# Mutating a minibinder against a DUF4136 protein

Our target was a DUF4136 domain-containing protein from Hymenobacteraceae: MKKLLVMLSILLAIGCKNEPKEAVGPPIGQSPTSENGTSKDVLPPEEWLRKHYEENLREVSDTGRVVFRLNWRRAHHPGILLRVENFPIYIEDTLFHVEQYAVSKVYLDDVNDYASSERPYLFEQRNYKISAEELERLKALANELNIWEEKSDREEIIDGSNWELEILMNGKYHLVTSNSVNPAIKRIGKEMMALARLNLPKEEIY

We began with this 73-residue minibinder: MRDLFLERLREKPDLKIKFKIKDEKGKEKTVTIRIYIDRLPDGSIIIDILTIIIDKDGDFIQIFRRLYIPPKQ

Modelled complex:
């Protein structure tokens, strides 16, 4: 029992540690780098969503759906996608109904840039069940912070980050972005990190 | 398509290992490890490793990791 648990922990630690330095991930594609078709681009781009196995929230018609999704790109650390939603999950070996959960995706290569044509080959995803009360607190926090009225910002920052927050709730979709670490977005992002049990050092939260 | 982890759950794995553990509080959890090996046309290999840890109350942790092995020269 202890030896098996130790072996499992080693496997999980290997999965959570720095990646091997072997040739991991495909080469950066030579896909067209033309941005001429980007004058009225809708974010996140549909092709990016498909390649990253993410739903296009703009097209969800179910007014009962609640989705918080944060695409968080950092200049000096792996990109992170967080998602908290009330969607039922079934586990194939045992049919178990989970009504809401939190997700973290940590990209271990640099493929979460919307201009990238590469499919992610190296990432780690973690899913955690959350309670209805935890989801309601996140919704209440978003309303308390007046996030639906928050405007996107874009400043000239060399070594920064980009926080792209999507909220789908009551049939309404809202996207707000910030490269200046908007306090309301950061506060919501920190709550989403807590729900996904993603525990980062303070210097990595920028 | 919604989620790569969920997509893989619908597929039959190449290797499946299942066992039980107890956490610090003595609560029994079931661990399932599913491994998927895809050989791409260019000779590269993708290995997906899914770990699912769940208890009888449905509290769960799902961990997904992908490894890539480039083609031989």
């Amino acid at each position: 029992m202890k030896k098996l648990l130790v072996m499992l922990s080693i496997l999980l630690a290997i999965g959570c540690k720095n990646e091997p330095k072997e040739a991991v991930g495909p080469p950066i594609g030579q896909s067209p780098t033309s941005e001429n078709g980007t004058s009225k681009d809708v974010l996140p781009p549909e092709e990016w969503l498909r390649k990253h196995y993410e739903e296009n929230l703009r097209e969800v018609s179910d007014t009962g759906r609640v989705v918080f999704r944060l695409n968080w790109r950092r200049a000096h650390h792996p990109g992170i996608l967080l998602r908290v939603e009330n969607f039922p999950i079934y586990i194939e070996d045992t049919l178990f109904h989970v009504e809401q959960y939190a997700v973290s995706k940590v990209y271990l290569d640099d493929v979460n840039d919307y201009a990238s044509s590469e499919r992610p080959y190296l990432f780690e995803q973690r899913n955690y069940k959350i309670s209805a009360e935890e989801l309601e607190r996140l919704k209440a926090l978003a309303n308390e912070l007046n996030i639906w009225e928050e405007k996107s910002d874009r400043e000239e920052i060399i070594d920064g980050s980009n926080w792209e927050l999507e909220i789908l709730m009551n049939g309404k979709y809202h996207l707000v972005t910030s490269n200046s670490v908007n306090p309301a977005i950061k506060r919501i992002g920190k709550e989403m990190m807590a729900l996904a049990r993603l525990n980062l050092p303070k210097e990595e939260i920028y | 398509m919604r989620d790569l982890f969920l997509e893989r759950l619908r597929e039959k794995p190449d290797l499946k290992i299942k066992f039980k553990i107890k956490d610090e509080k003595g609560k029994e959890k079931t661990v399932t490890i599913r491994i998927y090996i895809d050989r791409l046309p260019d000779g590269s290999i993708i290995i997906d490793i899914l770990t699912i840890i769940i208890d009888k109350d449905g509290d769960f942790i799902q961990i997904f990791r992908r490894l890539y092995i480039p083609p031989k020269q």

At the site, the binder's fourth strand paired with the target strand carrying F123, Q125 and N127. Alongside it, a target loop offered hydrophobic I89 and I91, followed by acidic E92 and D93.

Every structure and verdict here came from prediction, with no affinity measured. Each mutant was compared with the template, the best design so far, and only improvements were carried forward.

## 1. I33F

The I33F mutant was predicted to bind about as well as the template. On the binder's second strand, I33 had made no steady contact. Phenylalanine reached target L8 as the pose shifted, but that contact brought no clear benefit.

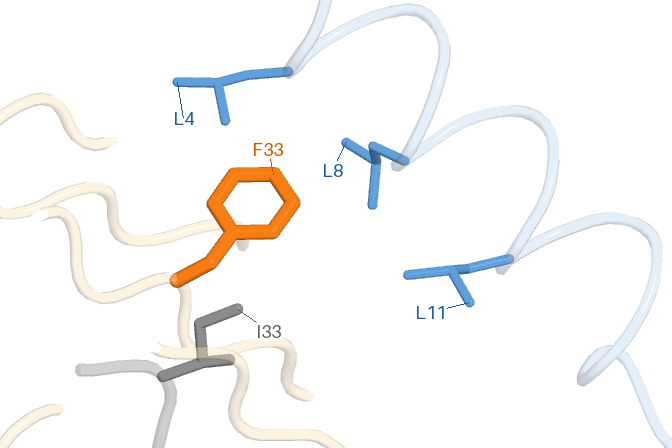
I33F near target L4, L8 and L11, with the old side chain gray, the new one orange and target residues blue. In every panel, a dashed line is a polar contact in that particular model; only those that persist from model to model count as bonds in the text.

## 2. L4M, G58Y and I63K

Where L4M, G58Y and I63K were made, predicted affinity slipped. In the template, helix residue L4 had rested against target Y53 and F123. On the fourth strand, G58 had grazed target F96 and K129, while I63 had met target E124 and R126. The mutant could not be placed reliably, and we could blame no single mutation.

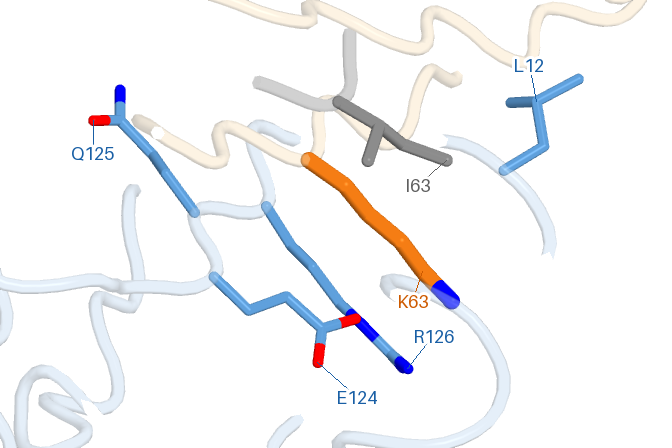
I63K with target L12, E124, Q125 and R126.

## 3. I63W

All told, the I63W variant was modelled to bind much like the template. Tryptophan kept the packing against target R126, though not E124. In the shifted pose, binder L6 and R66 gained contacts, while binder K16 lost its salt bridge to target D93. A large aromatic seemed tolerable here.

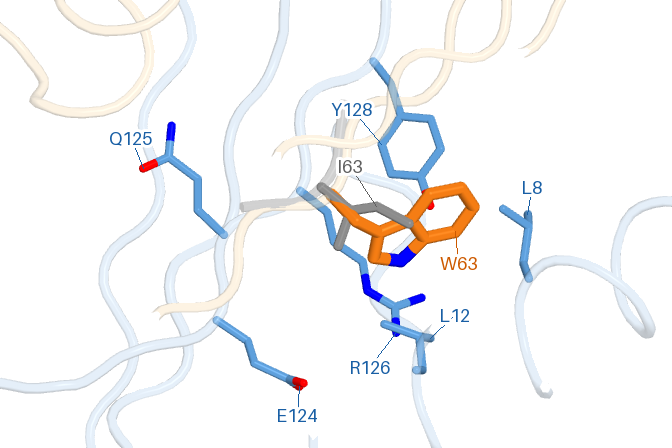
I63W with target E124, Q125, R126 and Y128.

## 4. T51I

When T51I was introduced, predicted binding improved greatly, giving us a new template. Yet neither side chain at this third-strand position steadily touched the target. The pose shifted, bringing binder F64 against target Q125, and binder R66 and Y68 against target L122. Isoleucine keeps threonine's strand-friendly branching without the hydroxyl, so it may have helped seat the sheet, although its own contacts offered no explanation.

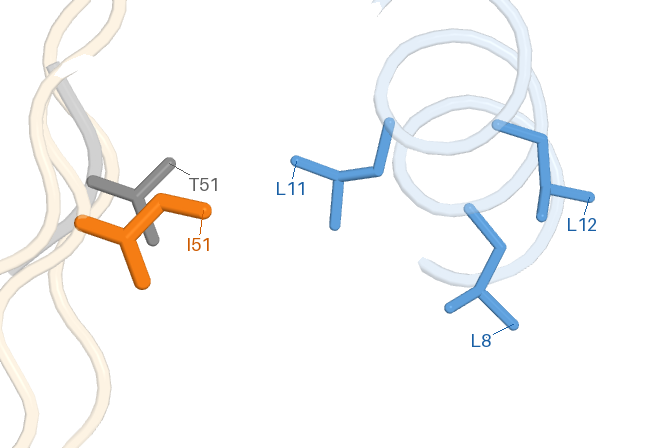
T51I with target L8, L11 and L12.

## 5. R34Y

The R34Y variant was expected to bind less strongly. Arginine, on the second strand, had formed a salt bridge with target E92, whereas neutral tyrosine found no lasting partner. The pose moved, parting binder K16 from target D93, and binder I54 from target I91 and F96.

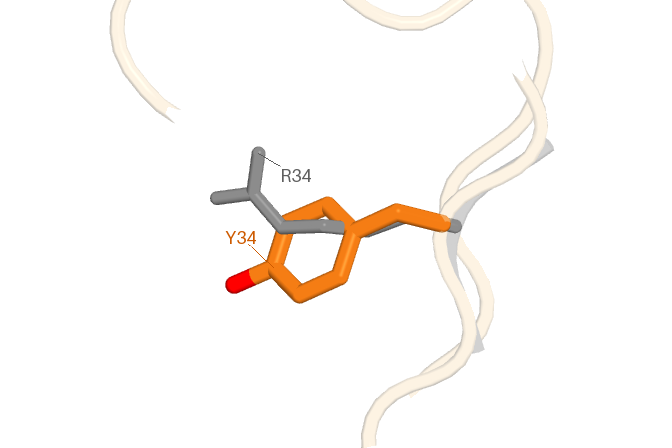
R34Y, with the old binder overlaid on the new pose and no target residue near enough to draw.

## 6. R34I

The R34I mutant was predicted to bind far less avidly than the template. Isoleucine also gave up the bridge to target E92, and the binder adopted a different pose. Together, the two replacements suggested that arginine's charge helped orient this template against the acidic loop.

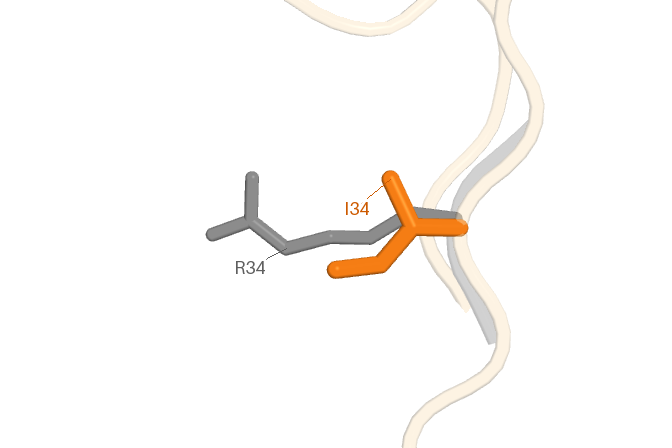
R34I, with the old binder overlaid on the new pose and no target residue within drawing range.

## 7. L6Q

Where L6Q was made, computed affinity climbed, and this mutant became the template. Glutamine preserved leucine's packing from the helix onto target I89 and added a hydrogen bond to the backbone of target Y90. As the pose shifted, binder L9, K18 and T32 all engaged target E92. The amide plausibly suited a spot where hydrophobic surface adjoined available backbone.

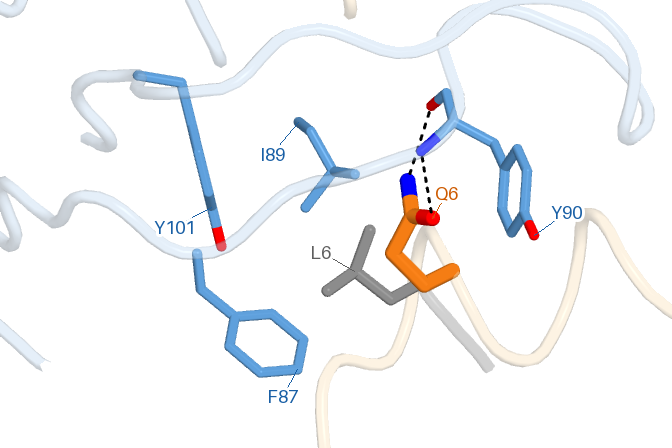
L6Q with target F87, I89, Y90 and Y101.

## 8. L9A, I51L and F64H

Taken together, L9A, I51L and F64H weakened predicted binding. In the helix, alanine lost leucine's packing against target Y90 and E92. Binder L51 reached target L8, while H64 kept its contact with target F123 and its backbone bond to Q125, but stopped packing against Q125. Binder Q62 also lost its hydrogen bonds to the target loop. Any of these changes could have contributed.

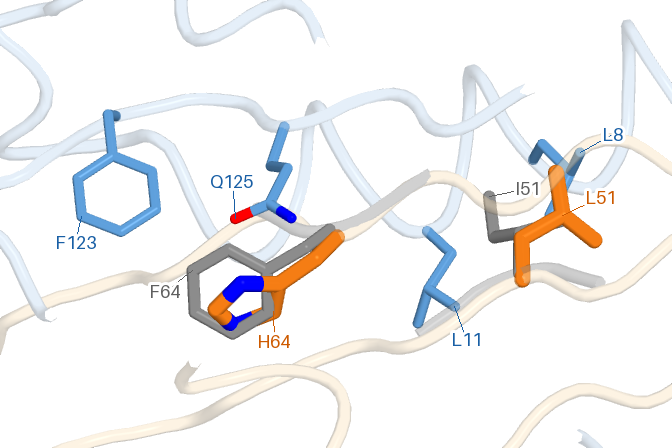
F64H and I51L with target L8, L11, F123 and Q125.

## 9. I63A

When I63A entered the template, modelled binding declined. Isoleucine had lain against target R126, but alanine only brushed it and Q125. A methyl group was probably too short to cover the hydrocarbon stem of that arginine.

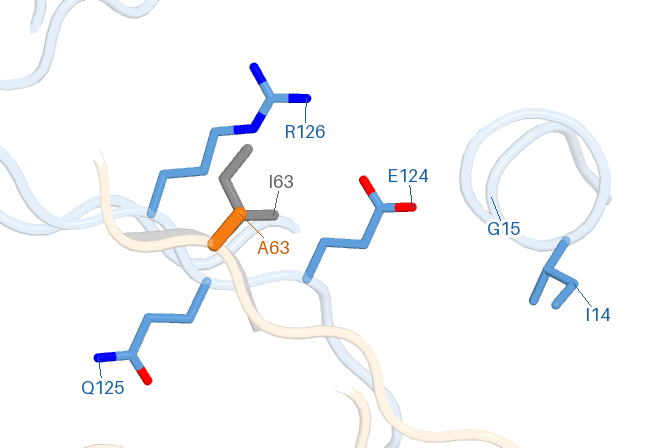
I63A with target E124, Q125 and R126.

## 10. Q6Y

The Q6Y variant was expected to bind less strongly. Tyrosine kept neither the packing against target I89 nor the bond to Y90's backbone. In the shifted pose, binder Q62 also let go of target Y90, and binder I52 left target I91. The rigid ring apparently could not stand in for a flexible amide.

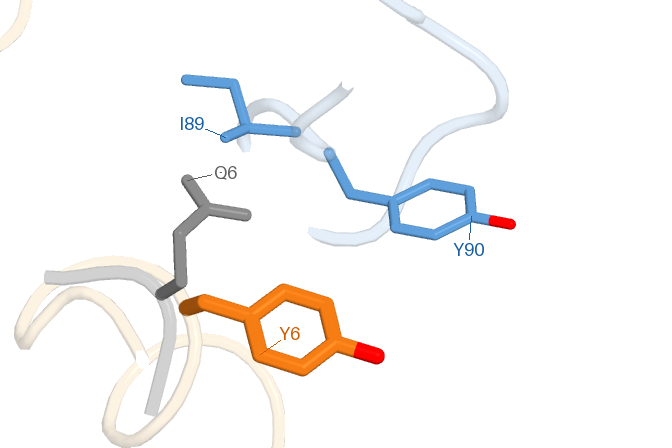
Q6Y with target I89 and Y90.

## 11. V31L, I52F and I63N

The mutant combining V31L, I52F and I63N was predicted to bind far less avidly. On the second strand, L31 gained a contact with target L4. On the third, F52 retained target I91 but lost E92, as did binder L9. N63 merely skimmed target R126. That echoed I63A, though the mutations' effects could not be separated.

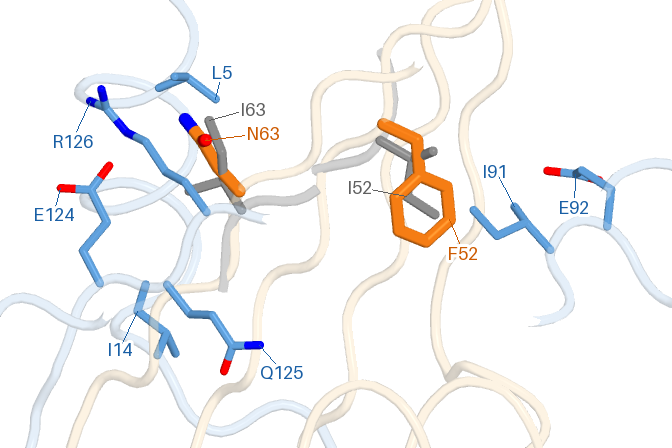
I63N and I52F with target I91, E92, E124, Q125 and R126.

## 12. F60K

Where F60K was made, predicted affinity fell. From the fourth strand, phenylalanine had touched target I91, V98, N127, Y128 and K129. Lysine hydrogen-bonded to target Y101 and paired backbones with K129, but kept only the K129 packing. Those polar bonds seemed a poor exchange for a ring spanning both loop and strand.

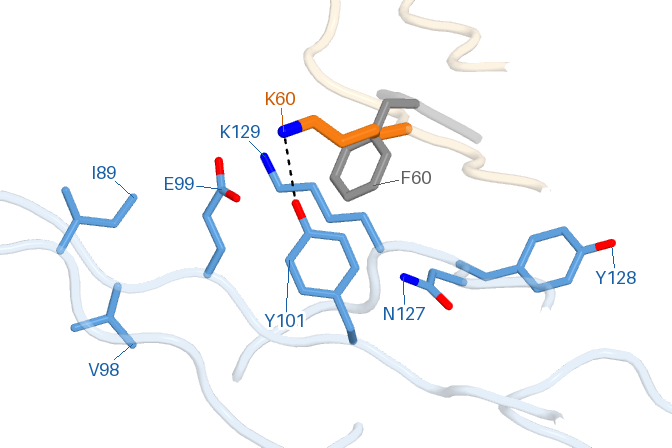
F60K with target V98, Y101, N127, Y128 and K129.

## 13. R2W

All told, the R2W variant was computed to bind more weakly. In the binder's opening loop, arginine had hardly reached target Y53, E54 and E55, whereas tryptophan settled against Y53 and E55. The fourth strand rearranged too, gaining contacts with target Y121 and F123 while losing packing against L122 and N127. This mixed exchange did not clearly explain the decline.

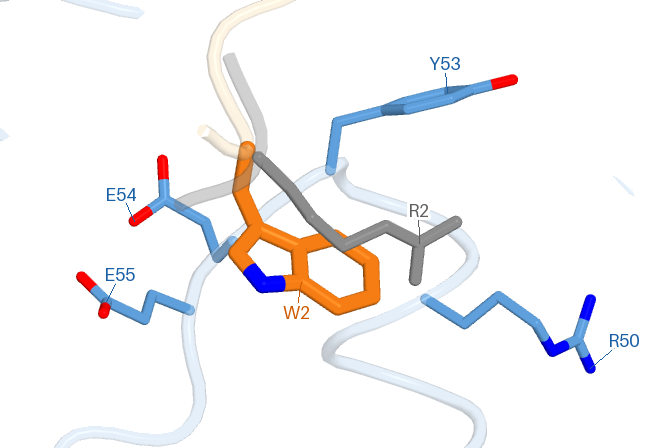
R2W with target R50, Y53, E54 and E55.

## 14. Q6W

When Q6W was introduced, predicted binding declined sharply. Tryptophan kept contact with target I89, and both packed against and hydrogen-bonded to target Y101. However, the bond to target Y90's backbone vanished, as did binder Q62's bonds to the backbone of target Y90 and I91. As with tyrosine, bulk here seemed to disturb hydrogen bonding along the loop.

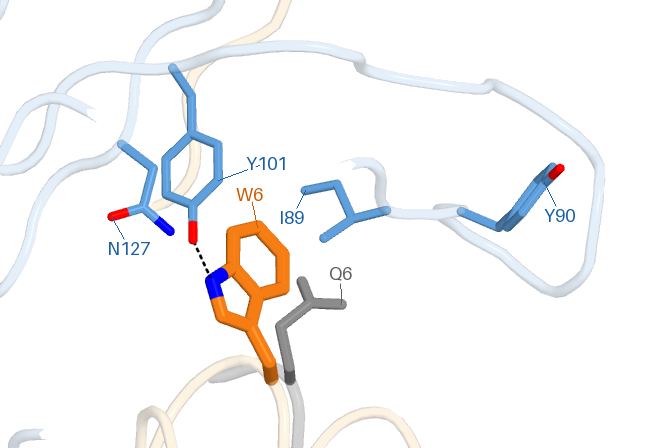
Q6W with target I89, Y90, Y101 and N127.

## 15. I63R

The I63R variant was expected to bind much less strongly. Arginine formed a salt bridge with target E124 but abandoned R126, perhaps repelled by its like charge. The pose shifted, separating binder F60 from target Y128 and binder R66 from target L122. The new bridge apparently could not repay the lost packing.

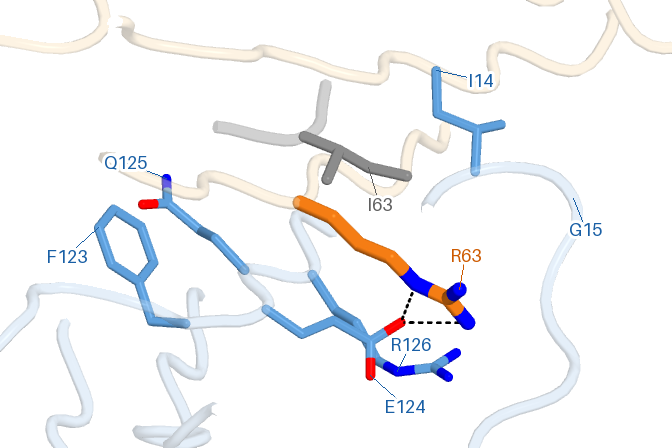
I63R with target F123, E124, Q125 and R126.

## 16. F5L, R66H and Y68W

The mutant carrying F5L, R66H and Y68W was predicted to bind more avidly, and we kept it. In the helix, L5 packed against target Q125, which phenylalanine had only grazed. On the fourth strand, H66 traded arginine's contacts with target Y53, P120 and L122 for packing against Y121 and F123, plus a backbone bond to F123. W68 left target R119 and L122 to pack and pair backbones with Y121. Longer strand pairing may have outweighed the lost bridge from binder D59 to target R197, but no mutation could be credited alone.

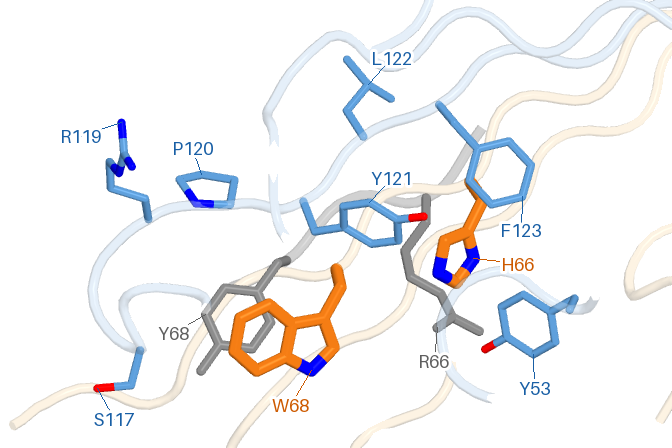
R66H and Y68W with target Y53, R119, P120, Y121, L122 and F123.

## The design and its lessons

The best design carried F5L, L6Q, T51I, R66H and Y68W, and was predicted to bind far better than the start, with a confidently modelled interface: MRDLLQERLREKPDLKIKFKIKDEKGKEKTVTIRIYIDRLPDGSIIIDILIIIIDKDGDFIQIFRHLWIPPKQ

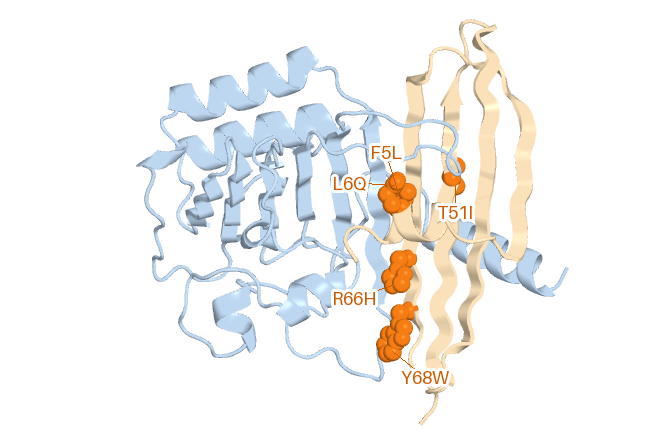
The final complex, with the target pale blue, the binder pale orange and side chains differing from the start as orange spheres.

So what did this target want? The predictions favored a binder strand paired through positions 62, 64, 66 and 68 with target N127, Q125, F123 and Y121. Along it, they preferred phenylalanine at 60 and a substantial hydrophobic side chain at 63, against target R126. They also strongly favored isoleucine over threonine at binder position 51, despite its lack of steady contact.

At the target loop, the favored design used glutamines at 6 and 62 to bond with the backbone, and surrounded target E92 with binder L9, K18, T32 and I52. Binder R34 mattered in an earlier template, although it was absent from the final interface.

The predictions argued against aromatics at binder position 6, tryptophan at 2, tyrosine or isoleucine at 34, lysine at 60, and alanine or arginine at 63, even where those residues made new contacts of their own.